# Side-chain edits in a minibinder for a Caulobacter polyketide cyclase family protein

The target was a polyketide cyclase / dehydrase and lipid transport protein from Caulobacter.

Target sequence: MILETEIDIAAPPTKVWRTLSEFGAYPRWHPHWEIEGVPVQGARLYIRIGSNPEKRMRVRARVIGMAPGEEVAFRSGPFFARSYEYFRLEPSKRGTLLRHTNEITGLAALQFKFKEEYEKLVRIYDFRLEALAKYVTTSTPLKAVARSRPRTRI

Starting binder sequence: GRHVFPINLAGVDIVVVVEVDGDDSDGTAHYVADDNVDVEVYLIRIPGTDLAIVAVVVVDDDVDDDDDSYALVVVNLVTGEIVSEYEYERQ

Co-folded model of the target and the binder:
């Protein structure tokens, strides 16, 4: 089974890619994941997964794609129920077009033969992409923390 | 509802807990085992049925990810009945 979702983000590809590759910062924006591991091709990761941060399950994963400005990709799950997730970036008129491709193999694919379960997964991935877009477009690093002037665009 | 069943896998005693939201048969799974044992538990619903596959993996960081011991348990989420079970133990 392959599921694809996308979002156009008003930020440059380098900023979007940096956010995806900063694994330790995922709790700041990602609604379901906490990642343990280094952002290096082939590295083993541990992902704590769940909507309730106090009830997350820790699973093994691996970095299968790490191309600066272009891709971050993960493989997770046991061989009989595996998930491949590719986050691919390209420039767009507004900033970045982010495409998320999820390939699900083995037993995990069974529950997505039915349209209702497939649509639930689409909504989950849309929610995650919207959280990323919101974080990237509203998280402007401010160096002058005690600035007194209004925060307006001229 | 809540369903609890023991398994012994790779010499490890694991108690699997399946929690079912009472109105929609939506389930989650977790486990209880010895503190020095690392386990992954997955719940895979079979749509159009009351059944789920509960996959339990005993993680050994010293072996290939593809050679861990595992169990596949088919559970009725409404009744808690174990319909079938398959186990593989790494040698």
């Amino acid at each position: 089974m392959i599921l694809e979702t996308e979002i156009d983000i008003a930020a440059p590809p380098t900023k979007v890619w940096r956010t995806l590759s900063e694994f330790g910062a995922y709790p700041r924006w990602h609604p379901h994941w906490e990642i343990e591991g280094v952002p290096v091709q082939g590295a083993r990761l541990y992902i704590r997964i769940g909507s309730n941060p106090e009830k997350r399950m820790r699973v093994r994963a691996r970095v299968i794609g790490m191309a600066p400005g272009e891709e971050v990709a993960f493989r997770s799950g046991p061989f009989f129920a595996r998930s491949y997730e590719y986050f691919r970036l390209e420039p767009s008129k507004r900033g970045t077009l982010l495409r998320h491709t999820n390939e699900i193999t083995g037993l995990a694919a069974l529950q997505f033969k039915f349209k209702e379960e497939y649509e639930k997964l689409v909504r989950i991935y849309d929610f995650r992409l919207e959280a990323l877009a919101k974080y990237v477009t509203t998280s402007t690093p401010l160096k002058a923390v005690a600035r007194s002037r209004p925060r307006t665009r001229i | 509802g809540r369903h609890v069943f023991p398994i012994n896998l790779a010499g490890v005693d694991i108690v699997v807990v399946v929690e079912v939201d009472g109105d929609d048969s939506d389930g989650t799974a977790h486990y209880v085992a010895d503190d020095n044992v690392d386990v992954e538990v997955y719940l895979i619903r079979i749509p159009g049925t009351d059944l789920a596959i509960v996959a339990v993996v005993v993680v050994d960081d010293d072996v290939d990810d593809d050679d861990d011991s595992y169990a596949l348990v088919v559970v009725n989420l409404v009744t808690g009945e174990i319909v079938s079970e398959y186990e593989y133990e790494r040698q």

All structures and outcomes described here were predicted by computation, and none was measured in an experiment.

## The binder's sheet face and adjoining loops

The first variant, Y42Q+L72N, changed two strand residues of the binder. Tyr42 had rested against the target's Val59 and Pro78, and Leu72 against its Phe80 and Leu107. Predicted binding was far weaker than for the starting design, which remained the incumbent. No reliable bound arrangement emerged. Two polar amides probably made poor partners for this nonpolar surface, although their effects could not be separated.

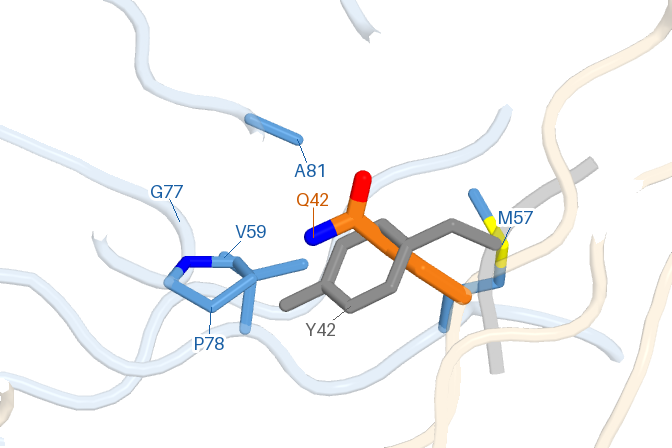
Y42Q near target Met57, Val59, Pro78 and Ala81, with the old side chain gray, the new one orange and target residues blue. The close-ups each come from a single predicted structure, whose polar contacts are dashed; the text follows the consensus of the predictions, so the two can differ.

N36G removed the side chain of a binder loop asparagine that had no persistent contact with the target. The edit was predicted to stabilize the complex and was carried forward. Gly36 made no lasting contact either, but binder Pro47 now met target Lys113, binder Ile53 met target Leu107, and a backbone hydrogen bond joined binder Val63 to target Arg44. Glycine's conformational freedom may have helped the binder settle against the target.

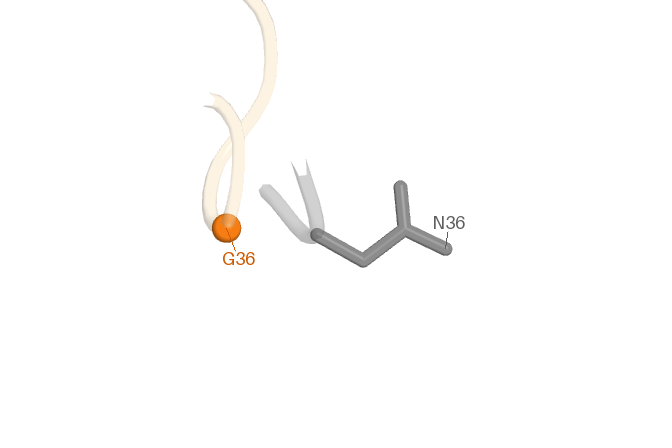
N36G, with no target residue close enough to be drawn.

D60Y put an aromatic ring in place of a binder loop aspartate that had only grazed target Arg60. The result was a large predicted loss. Tyr60 found no stable partner, the binder shifted, and its Glu40 traded a hydrogen bond to the Arg60 backbone for a salt bridge with that residue. The loop may have accommodated the bulky ring poorly.

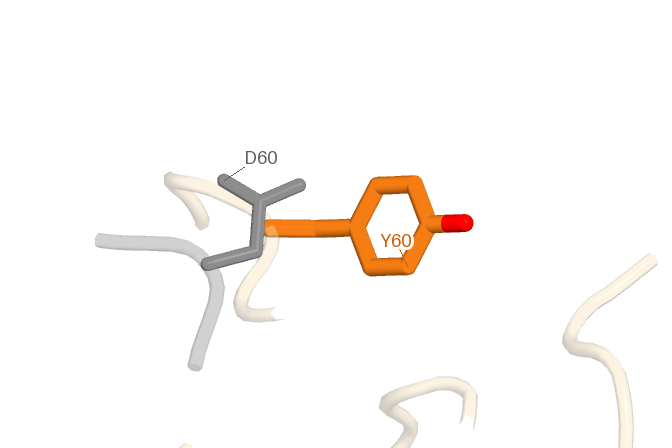
D60Y, with no target residue within drawing range.

In V57L+V59T, the edited binder valines had touched target Pro78 and Arg60, respectively. This variant was a poorer predicted binder than the incumbent. Leu57 reached target Phe80 as well as Pro78, and Thr59 stayed against Arg60, but the binder moved and its Asp38 lost a salt bridge to target Arg58. Either leucine's bulk or threonine's polarity could have disturbed the fit.

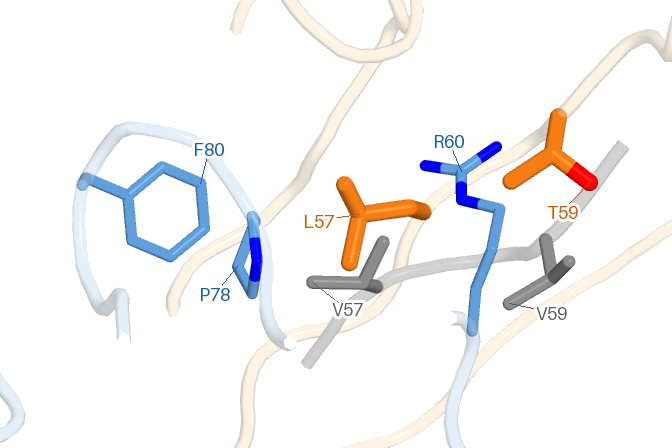
V57L+V59T beside target Arg60, Pro78 and Phe80.

E40R+D68Q replaced two acidic binder residues. Glu40 had lain against target Val59 and hydrogen-bonded to the backbone of target Arg60, while Asp68 had formed a salt bridge with the same arginine. Together the edits were predicted to destabilize the complex greatly, and the binder could not be placed with confidence. Adding a positive charge and removing two negative ones near an arginine-rich target strand plausibly turned attraction into repulsion.

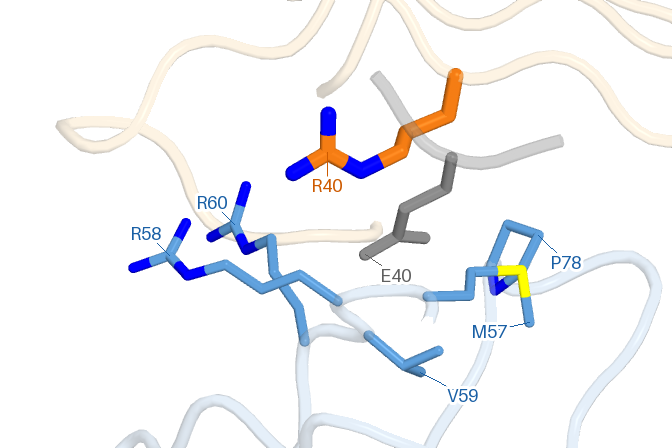
E40R with target Met57, Arg58, Val59, Arg60 and Pro78.

## The target's phenylalanine loop and nearby helix

Binder Tyr70 had leaned on Phe79 and Phe80 in a target loop, and Y70M exchanged its ring for a flexible nonpolar chain. Predicted binding became much weaker. Met70 still touched both phenylalanines, but contacts lapsed elsewhere, including that of binder Ile44 with target Ala108. Hydrophobicity alone apparently did not substitute for a flat, rigid ring.

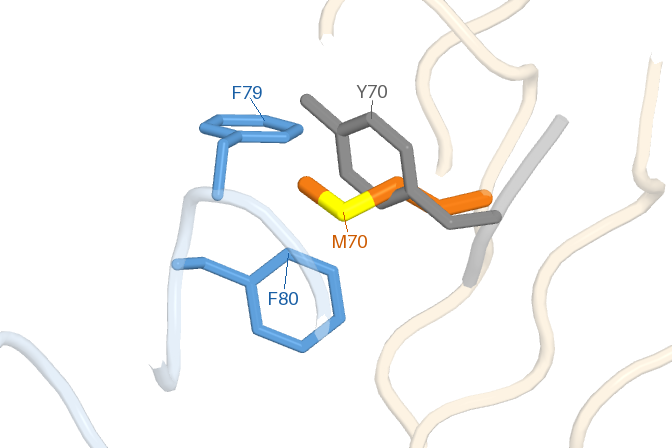
Y70M against target Phe79 and Phe80.

I44N introduced an amide where binder Ile44 had nestled against Leu107, Ala108 and Leu110 of a target helix. This brought a predicted loss. Asn44 kept the Ala108 contact and hydrogen-bonded to target Gln111, but left both leucines, and neighboring binder Arg45 stopped packing against target Gln111 and Phe114. The new hydrogen bond probably did not repay the lost nonpolar burial.

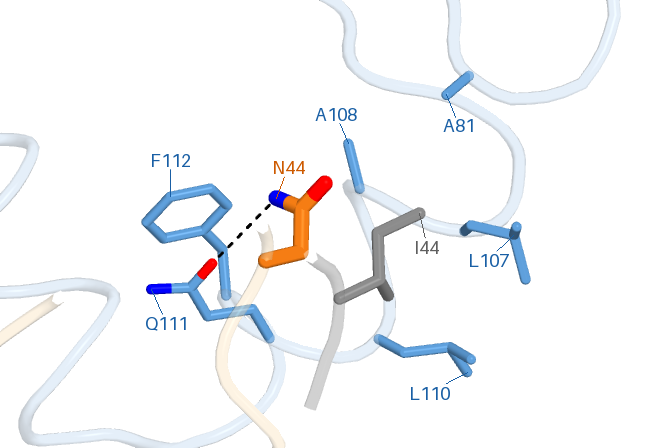
I44N among target Ala81, Leu107, Ala108, Leu110, Gln111 and Phe112.

I44L+D68H changed the same helix-facing isoleucine along with binder Asp68, the salt-bridge partner of target Arg60. The variant was a far poorer predicted binder. In a shifted complex, Leu44 only brushed target Leu107, and His68 scarcely reached Arg60. Leucine branches farther from the backbone than isoleucine and may have fitted the helix less well, but the missing charge at position 68 was also a plausible cause.

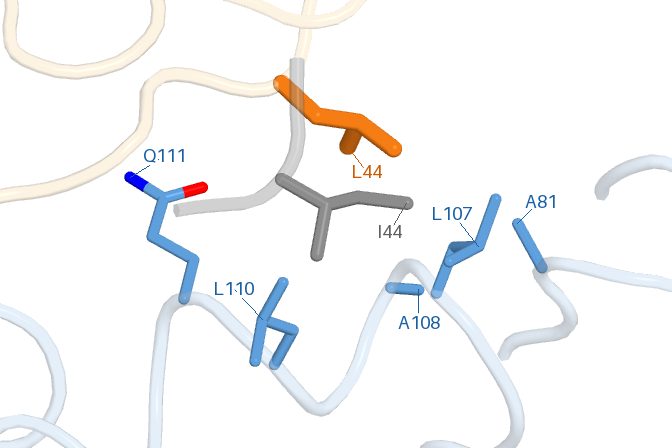
I44L with target Ala81, Leu107, Ala108, Leu110 and Gln111.

Y70R placed a long, cationic side chain where the binder's tyrosine had met target Phe79 and Phe80. A large predicted loss followed. Arg70 retained both neighbors, yet binder Ile44 parted from target Ala108 and binder Val57 from target Pro78. Although arginine can stack on aromatic rings, its flexibility and charge seemed ill suited to this site.

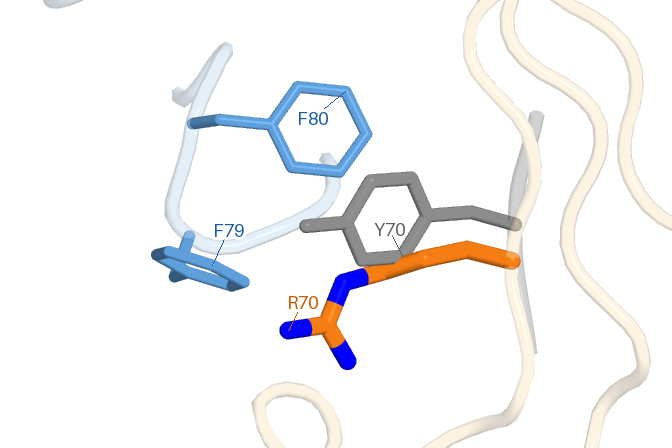
Y70R beside target Phe79 and Phe80.

Y70H presented the same two target phenylalanines with a smaller, more polar ring in place of tyrosine. Predicted binding was weaker than the incumbent's, so Tyr70 stayed. His70 touched both phenylalanines, while binder Asp65 exchanged salt bridges with target Arg44 and Arg62 for one with Arg82. The penalty was milder than with methionine or arginine, suggesting that an aromatic ring mattered and that tyrosine's larger ring served better.

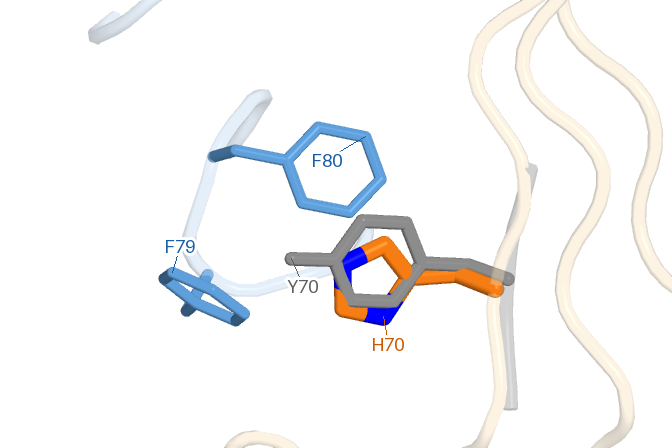
Y70H next to target Phe79 and Phe80.

## The target's Met57–Arg60 strand and the interface rim

V59I added a methylene group to the binder valine that had rested on target Arg60. The variant was a better predicted binder and became the incumbent. Ile59 had the same partner and no contacts changed elsewhere, so the contacts did not explain the gain. Isoleucine may have covered more of the arginine's aliphatic stem while preserving the β-branching that suits a strand.

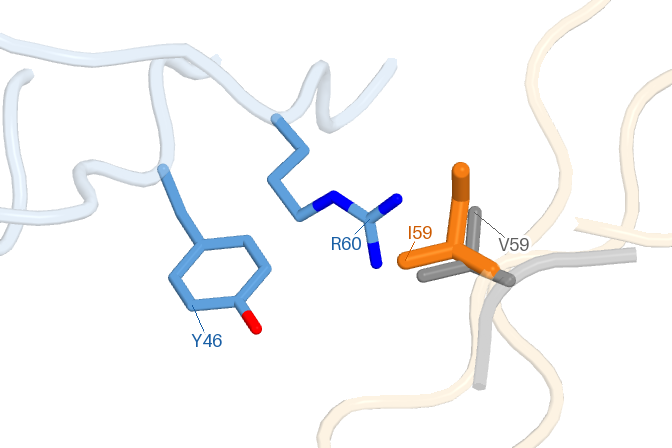
V59I with target Tyr46 and Arg60.

Y42L+I59V replaced binder Tyr42, then in contact with target Pro78, and restored valine against target Arg60. The pair was predicted to destabilize the complex severely. Both new residues kept those partners, although binder Asp60 lost a backbone hydrogen bond with Arg60. Undoing the previous gain presumably cost something, and the size of the loss hinted that leucine was also a poor substitute for the ring.

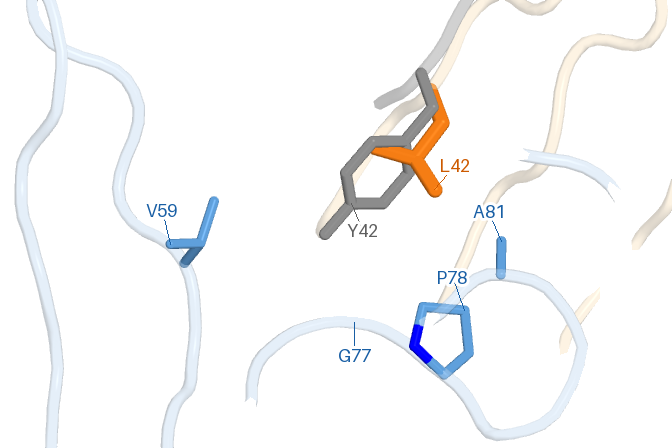
Y42L near target Val59, Gly77, Pro78 and Ala81.

E40G+D60G removed two acidic binder side chains. Glu40 had touched target Val59 and hydrogen-bonded to the backbone of target Arg60, and Asp60 had shared a backbone hydrogen bond with that arginine. Predicted binding was stronger, and both edits entered the incumbent. Gly40 merely skimmed target Met57, while Gly60 made backbone hydrogen bonds with target Tyr46 and Arg60. Binder Tyr42 gained target Met57, Phe80 and Ala81 as neighbors, although binder Arg45 lost its salt bridge to target Glu117. Removing side chains may have let the two backbones approach more closely, but neither glycine was tested alone.

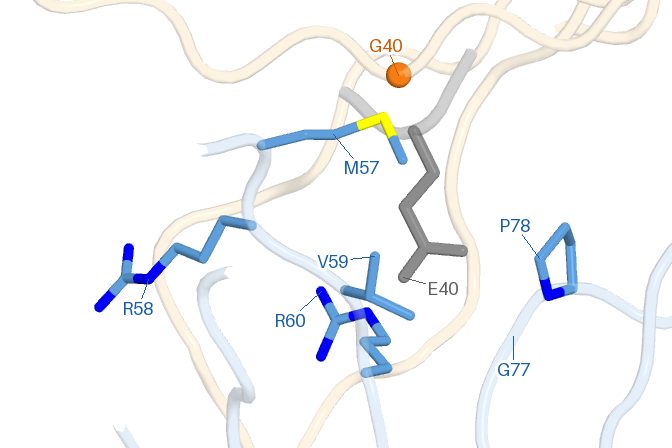
E40G alongside target Met57, Arg58, Val59, Arg60 and Pro78.

D24P+Y42W combined an edit to a binder loop aspartate, which had no regular target partner, with a larger ring at the site touching target Met57, Pro78, Phe80 and Ala81. Predicted binding was essentially unchanged, and the incumbent was retained. Trp42 met the same residues as tyrosine, and Pro24 stayed clear of the target. The site appeared to have room for an indole, though the two edits could have offset each other.

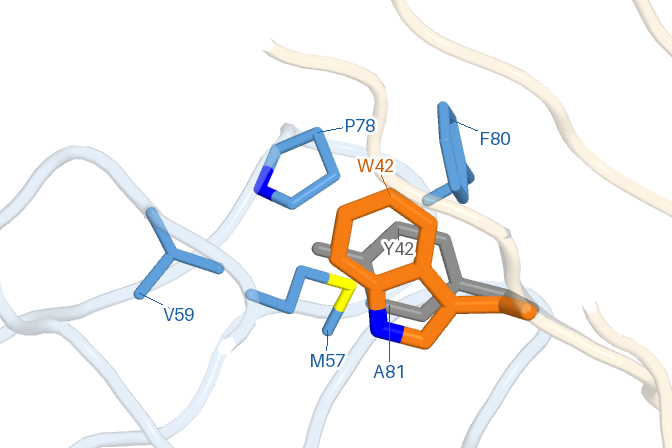
Y42W among target Met57, Val59, Pro78, Phe80 and Ala81.

D24P alone changed only the noncontacting loop aspartate. It was predicted to be about neutral and was not kept. Pro24 again lacked a stable partner, and binder Asp26 no longer lay near the like charge of target Glu117, with no evident benefit. By inference, tryptophan at binder position 42 had also been roughly neutral.

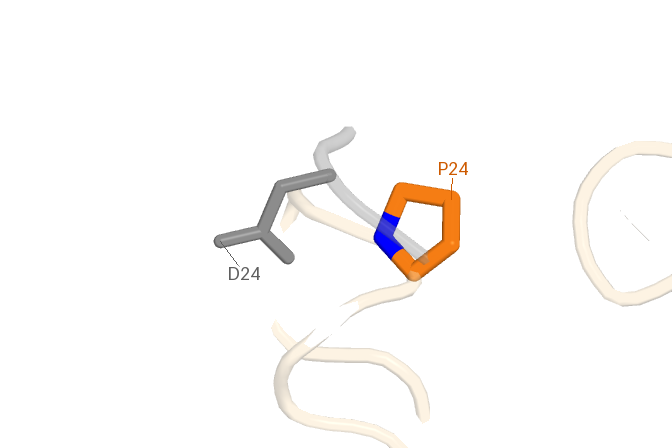
D24P, with no target residue near enough to appear.

## The interface as a whole

The best design carried N36G+E40G+V59I+D60G and was a far better predicted binder than the starting design.

Final binder sequence: GRHVFPINLAGVDIVVVVEVDGDDSDGTAHYVADDGVDVGVYLIRIPGTDLAIVAVVVIGDDVDDDDDSYALVVVNLVTGEIVSEYEYERQ

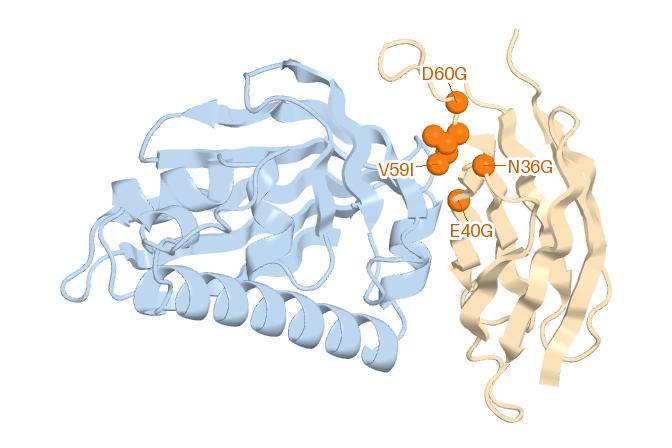
The whole final complex, with the target pale blue, the binder pale orange and side chains that differ from the start as orange spheres.

The predictions favored a largely nonpolar sheet face laid across the target's Pro78–Phe80 loop and the helix bearing Leu107. Binder position 42 did best with a large aromatic residue, tyrosine or tryptophan, position 70 with tyrosine, and position 44 with isoleucine. Binder Pro47, Ile53, Ala55, Val57 and Leu72 completed the modelled nonpolar contact, with Arg45 reaching target Gln111, Phe114 and Glu116, although none of these was edited alone.

Around the target's Arg58 and Arg60, the predictions favored isoleucine at binder position 59 and glycines at 40 and 60 taken together, with the following loop making backbone hydrogen bonds to the target. Binder Asp38, Asp61 and Asp68 supplied the salt bridges there. Glycine was also preferred at position 36, outside the contact surface.

The predictions disfavored polar amides on the nonpolar face, nonaromatic side chains at position 70, a bulky ring at position 60, and combinations that removed Asp68, including one that placed a positive charge beside the target's arginines.